# Minibinder interface with an S1-like RNA binding domain-containing protein

The starting binder covers a surface of strands and loops on its target, an S1-like RNA binding domain-containing protein from Eutheria. Aromatic and aliphatic side chains lie there among lysines and polar groups, with helices 1 and 2 of the 93-residue minibinder resting across them. All structures and outcomes here are computed predictions, unconfirmed by experiment.

Target sequence: CPRGLLRFYDSKLNTVQGVVTRFCDDYGLINELIYFTNDIVTDNVLLNVGQKVTAVVKDDKTSHGLKAIKVDAFVDNRGSRPSISGSKILIGYITSLTKGGGFINKTTYFSLNVVCKAVLGFEPYKGDWVEADYSVKPGTSKLNIISVKPMNCRHVDKVCITSFYERSGVLDDTVFFTLDSLKISDGYIPQKLDVVNVVMVKSIQSWYIWRALSMT

Starting binder sequence: DDDDDDDAVDAANAELIRDLQEFYARIQRRLDRVLRSGDVDRDRLRSILGLARFMATIIAEALAQSDNPQLQALARKFQKLARFVERLLRKLQ

In silico complex, binder last:
Amino acid sequence: CPRGLLRFYDSKLNTVQGVVTRFCDDYGLINELIYFTNDIVTDNVLLNVGQKVTAVVKDDKTSHGLKAIKVDAFVDNRGSRPSISGSKILIGYITSLTKGGGFINKTTYFSLNVVCKAVLGFEPYKGDWVEADYSVKPGTSKLNIISVKPMNCRHVDKVCITSFYERSGVLDDTVFFTLDSLKISDGYIPQKLDVVNVVMVKSIQSWYIWRALSMT
Amino acid sequence: DDDDDDDAVDAANAELIRDLQEFYARIQRRLDRVLRSGDVDRDRLRSILGLARFMATIIAEALAQSDNPQLQALARKFQKLARFVERLLRKLQ
Repeated sequence: CPRGLLRFYDSKLNTVQGVVTRFCDDYGLINELIYFTNDIVTDNVLLNVGQKVTAVVKDDKTSHGLKAIKVDAFVDNRGSRPSISGSKILIGYITSLTKGGGFINKTTYFSLNVVCKAVLGFEPYKGDWVEADYSVKPGTSKLNIISVKPMNCRHVDKVCITSFYERSGVLDDTVFFTLDSLKISDGYIPQKLDVVNVVMVKSIQSWYIWRALSMT
Repeated sequence: DDDDDDDAVDAANAELIRDLQEFYARIQRRLDRVLRSGDVDRDRLRSILGLARFMATIIAEALAQSDNPQLQALARKFQKLARFVERLLRKLQ
């Protein structure tokens, strides 16, 4: 089974705050998208799934994924606290999309230009849970959204298509997908009982809470 | 001191809280209808309870990542709902 085909075209180093979504002896994932090996974790601290971290991330144009080259446990300590220089975080979901952006929590506008799409292949869809870095414009009650990323992304291998009709389906009875927003290899036509590797994001889709971004 | 910053964040979070409180109420109403039904279809009941547990768990995980105390309190409310549904599922086995 071929590996995921997510391509990244941003070659710059980026510092990303995220959540460990997988952590085992060999490797970990941040936000289900950013691969790291345990040897680059600062001070070899044991990380837990759900723990917030700061990662320095390098795009490799020859690979299918984003790789962290440094991971720091997110530490709320005295003296060396960088929280003053860091962005504040808004948690929410995308309630609507417009041609050039969208709204988080009905009222908070964001531009598509601040969505981390080159790194993750993430294209926002209504219902997606996101973390948004923001600042507040002085003298206003408006949030200035600086960046938007999916809250939780998971890469899961060997997932079965358990239903498929017309343009929509479900993986393992729990993950919604629609051809309207799904990235698949040219020529592949999803069929019930196919076993695929998926990247998925946390998303409110009727009674489903995950949406597949891609299938391979 | 910068109450403007807190007010803007509080307003954005209030919309999320309101939406999720309505979502919680929708789950509760569906559970109430299913549990009070005279038609005890175990497979259907198990499926509805399973979805409710899964949904409550994932929403709780998302909310727990926020620093906002009201969102954290709502996360615990969804966690309690998930645990309640889990106990019901165990009783059906």

Every swap is made in the binder, on the working design, meaning the best one so far.

## Helix 2 at target W129 and M151

The first design carries A62→Q, at an alanine that lies against target W129 and M151. Neither the variant nor the working design is predicted to be the better binder, so alanine stays. Glutamine keeps both neighbors and adds a hydrogen bond to target N152 as the pose shifts. The site seems to accept a longer side chain, with no net benefit from the polar contact.

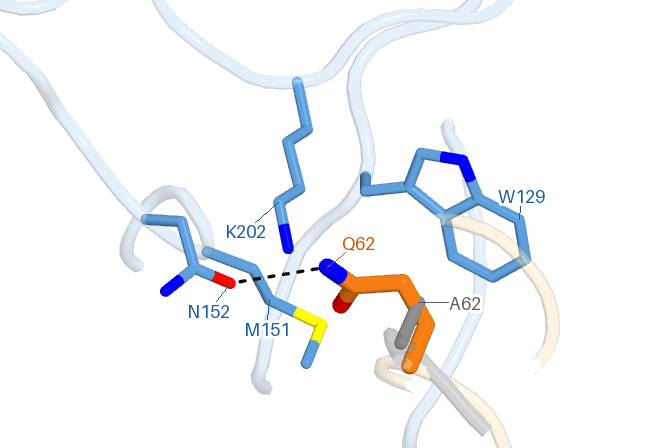
A62→Q beside target W129, M151 and N152, with the old side chain gray, the new one orange and target residues blue. The close-ups each come from a single predicted structure, whose polar contacts are dashed; only those that persist from model to model count as bonds in the text.

## Along helix 1 and across to helix 2

V9→A/R30→M alters two helix 1 residues, a valine touching target Y134 and an arginine touching target W207. In the prediction this looks like a far worse binder than the working design, and it is dropped. No reliable pose emerges. Alanine may be too short to cover the tyrosine, though the arginine swap could also be responsible.

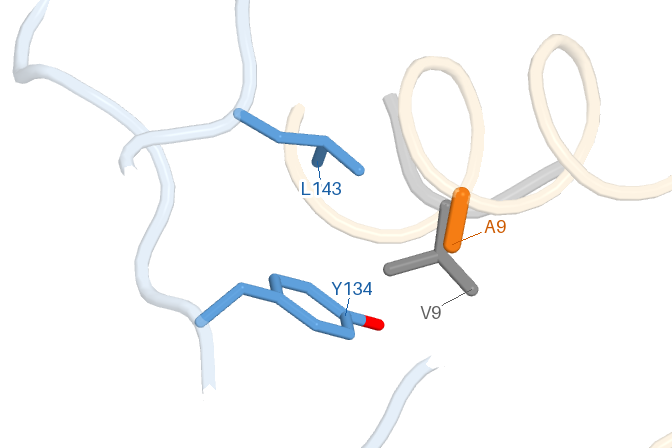
V9→A with target Y134 and L143.

In E15→M/L16→T, the original glutamate meets target N105 and T107, while the leucine nestles among target G92, Y93, N105 and W129. The pair is predicted to strongly disfavor complex formation and is discarded. The variant cannot be placed with confidence. A plausible cause is that threonine, shorter and less suited to a helix, fills the leucine's site poorly, but neither swap is tested alone.

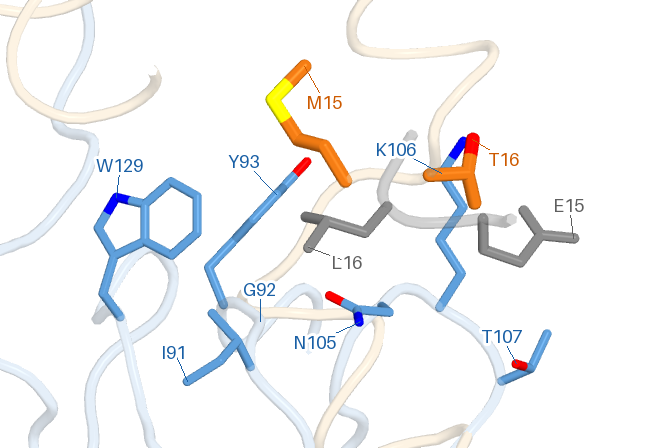
E15→M/L16→T laid onto the earlier pose, near target Y93, N105, T107 and W129.

D19→E/A62→W lengthens an aspartate that hydrogen-bonds to target Y93 and forms a salt bridge with target K106, and enlarges the alanine beside target W129 and M151. With these swaps, the predicted complex is far weaker, and neither is kept. Its geometry is uncertain. Tryptophan may overfill a site that tolerates glutamine, or glutamate may overreach the aspartate's partners.

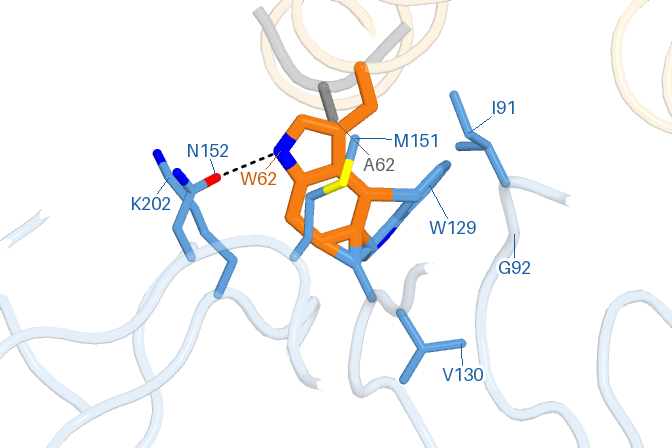
A62→W among target I91, W129, M151 and K202.

Near the start of helix 1, D5→E/A8→H replaces an aspartate resting on target V136 and an alanine close to target S141 and L143. Of the two designs, the working design is by far the better predicted binder, and it stays. The variant has no dependable pose. Histidine may crowd the target loop that alanine approaches closely, although the glutamate's share is unknown.

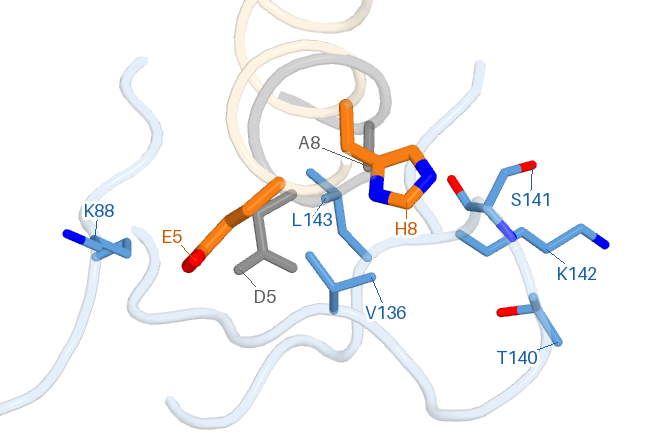
D5→E/A8→H with target K88, V136, S141 and L143.

## Helix 2 from target M151 to I209

Q65→D puts a short acidic side chain where glutamine leans on target M151. The modelled variant looks like a worse binder than the working design and is set aside. Its contacts cannot be read reliably, but target E131 is nearby in the earlier pose, so repulsion between the carboxylates is a reasonable explanation.

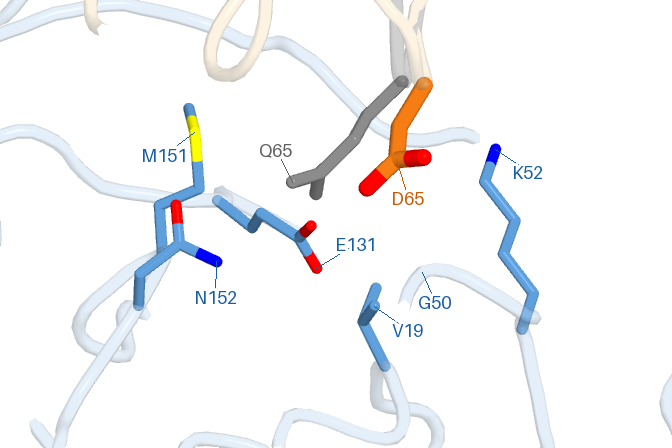
Q65→D laid onto the earlier pose, near target E131, M151 and N152.

I58→M changes an isoleucine that sits against target K202 and I209. The swap is predicted to strongly favor complex formation, and this becomes the working design. The pose shifts, and methionine reaches target W129 while keeping both earlier partners. Its longer, flexible chain probably fits the largely nonpolar patch better than branched isoleucine does.

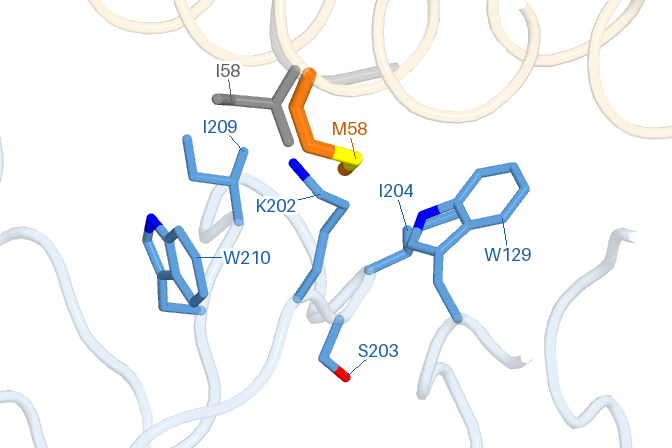
I58→M with target W129, K202 and I209.

## The helix 1 face and neighboring helix 2 sites

E15→D shortens a glutamate that now only grazes target N105, K106 and T107. When it is introduced, the computed complex is weaker, so glutamate remains. Aspartate hydrogen-bonds to target T107 and binder F54 picks up target Y9, but binder A12 loses target L90. The new contacts may not repay that lost packing.

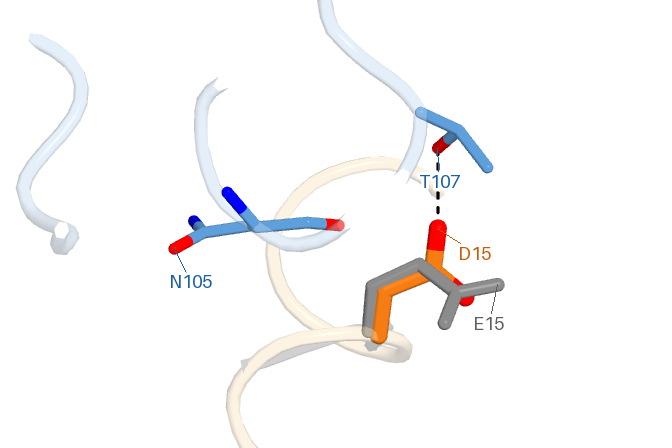
E15→D with target N105 and T107, the old binder laid onto the new pose.

V9→D/M58→I puts a charge in place of the valine on target Y134 and reverts the methionine touching target W129, K202 and I209. The working design is predicted to be much the better binder of the two and is retained. No trustworthy pose is found. Undoing the methionine's large gain could explain this alone, so any cost of aspartate beside the aromatic ring remains uncertain.

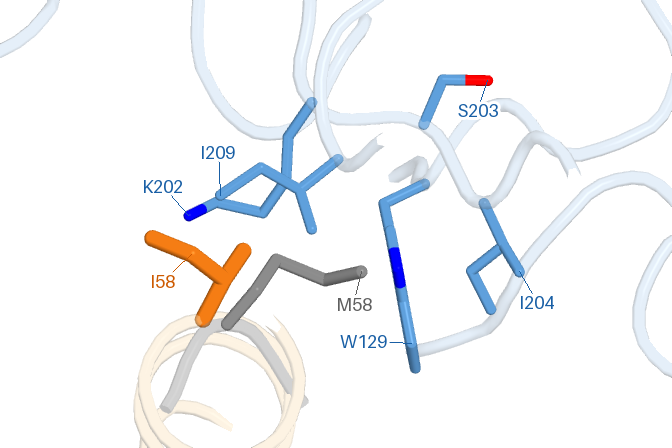
M58→I laid onto the earlier pose, near target W129, K202 and I209.

D5→P replaces the aspartate next to target V136. The variant looks like neither a better nor a worse predicted binder, and it is not adopted. Proline keeps that contact. Binder D19 gains packing with target Y93 and binder F54 with target W210, while binder D4 leaves target S141. Proline is probably tolerated because it disturbs a helix least near its beginning.

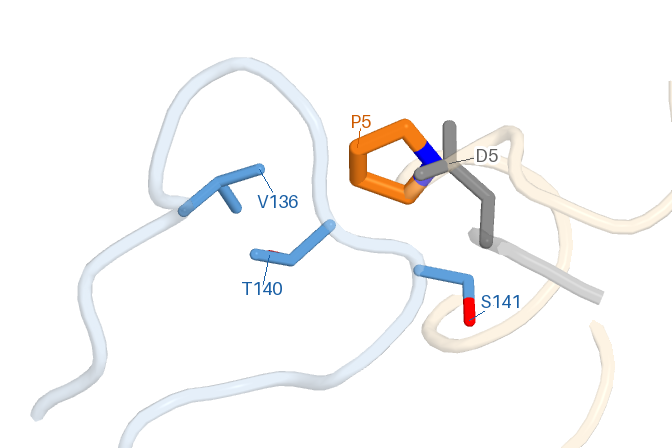
D5→P with target V136, T140 and S141.

A12→G/R26→G removes two helix 1 side chains, an alanine contacting target L90 and an arginine with no consistent target partner. Together the swaps are expected to strongly disfavor complex formation, and both are dropped. The binder's placement is unresolved. Glycines make the backbone more flexible and may destabilize the helix, besides removing the alanine's contact.

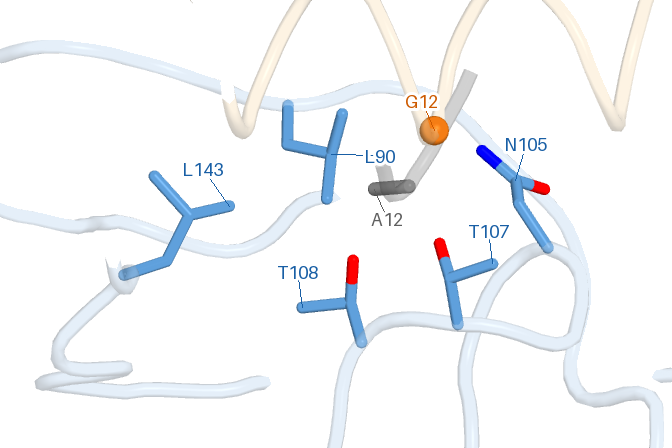
A12→G with target L90, N105, T108 and L143.

A12→S/Q65→R changes the same alanine on target L90, along with the glutamine that now touches target I91 and M151. With this pair, the predicted complex is tighter, and both swaps enter the working design. Serine hydrogen-bonds to target N105 and T108. Arginine keeps the glutamine's packing, forms a salt bridge with target E131 and hydrogen-bonds to the backbone of target M151. Binder D4 loses target S141. Charge pairing would fit the poorer result for aspartate at binder position 65, but either swap could supply the gain.

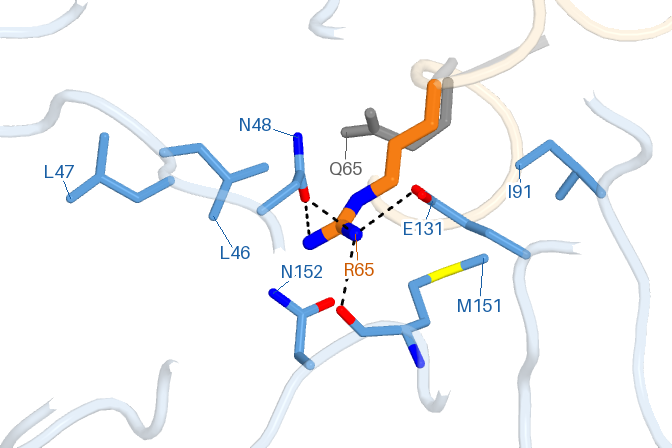
Q65→R with target I91, E131 and M151.

## Helices 2 and 3 and the edges of the site

A62→I/Q79→M replaces the alanine on target W129 and M151 and a helix 3 glutamine that has no lasting target contact. Of the two designs, the variant is the better predicted binder, and it becomes the working design. Isoleucine keeps the alanine's partners, and methionine settles against target L33, G65 and L66. In the shifted pose, binder D5 forms a salt bridge with target K88, and binder F54 meets target L5 and Y9. Broader nonpolar contact is the likely benefit, though the swaps' contributions cannot be separated.

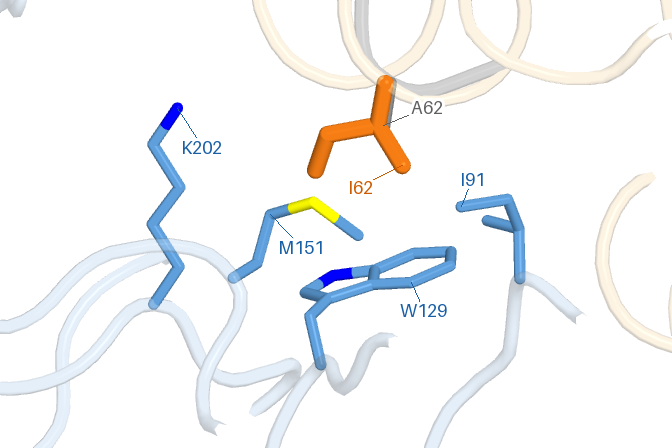
A62→I with target I91, W129 and M151, the old binder laid onto the new pose.

S47→H/A64→P alters two lightly engaged helix 2 residues: the serine brushes target P2 and L5, and the alanine skims target V16, L33 and L66. As modelled, the variant looks like a worse binder, and it is not kept. Histidine finds no stable partner, while proline touches target G18. The pose shifts, moving binder F54 from target L5 and Y9 to target K202 and I209. Binder M58 gains target M151, and binder S12 loses its hydrogen bond to target T108. Proline may distort helix 2, although the histidine could matter too.

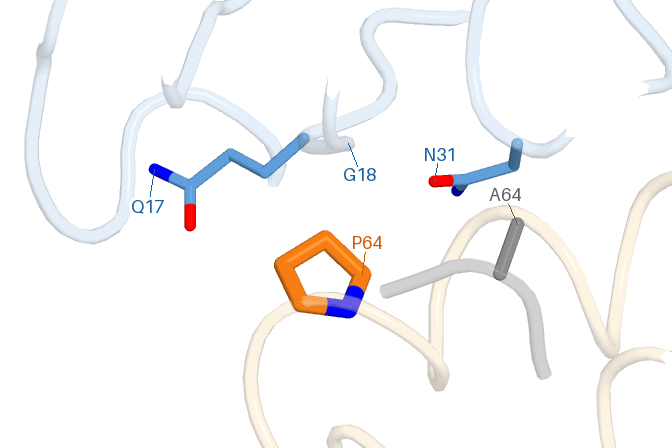
A64→P with target Q17, G18 and N31, the old binder laid onto the new pose.

D4→Q/E61→Y changes a helix 1 aspartate that is back against target S141, and a helix 2 glutamate that hydrogen-bonds to target Y9 and touches target L66. The pair is predicted to leave complex formation about the same, so the working design stands. Glutamine makes no persistent contact, and tyrosine lies against target V57 and L66. Binder R53 gains a hydrogen bond to target Y9, and binder F54 reaches target I209. Meanwhile, binder D5 loses its salt bridge with target K88, and binder E15 leaves target K106. The gains and losses may simply cancel.

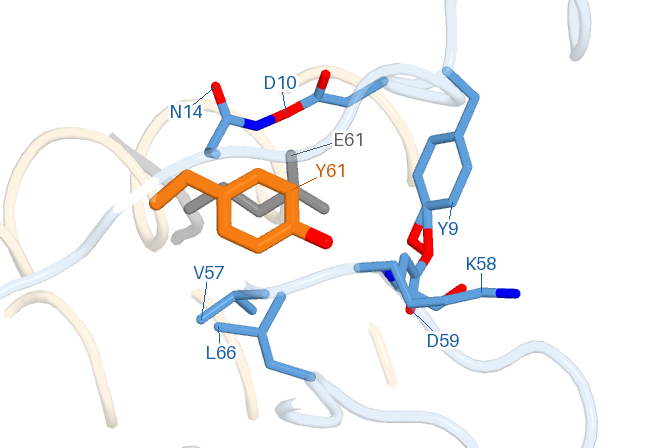
E61→Y with target Y9, V57 and L66.

## The whole interface

The best design overall carries A12→S/I58→M/A62→I/Q65→R/Q79→M. It is predicted to bind far better than the starting design, and its interface is modelled with confidence.

Final binder sequence: DDDDDDDAVDASNAELIRDLQEFYARIQRRLDRVLRSGDVDRDRLRSILGLARFMATMIAEILARSDNPQLQALARKFMKLARFVERLLRKLQ

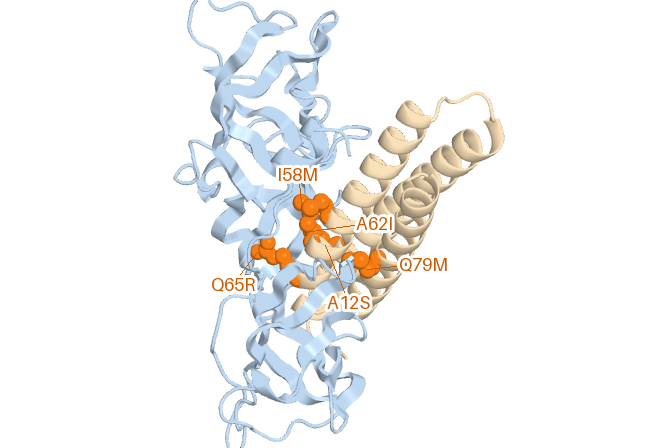
The final complex, with the target pale blue, the binder pale orange and side chains that differ from the start as orange spheres.

The predictions favor nonpolar coverage around target W129, M151 and I209. Methionine at binder position 58 has the clearest support, as the only swap that gives a gain on its own; in the final pose it touches target Y9, K202 and I209. Two further combinations are favored, each only as a pair. Binder I62 and M79 provide packing, the latter near target L33 and L66. Binder S12 and R65 offer a small hydroxyl to target N105 and T108 and a positive charge to target E131.

On helix 1, the favored designs keep the binder's small A8, nonpolar V9 and L16, acidic D19 facing target K106, and long R30 on target W207, though the evidence for each comes from paired swaps. The predictions argue against aspartate at binder positions 15 and 65 and, less directly, against bulky rings at 8 and 62, glycines within helix 1 and proline at 64. An added hydrogen bond alone is no assurance of better predicted binding.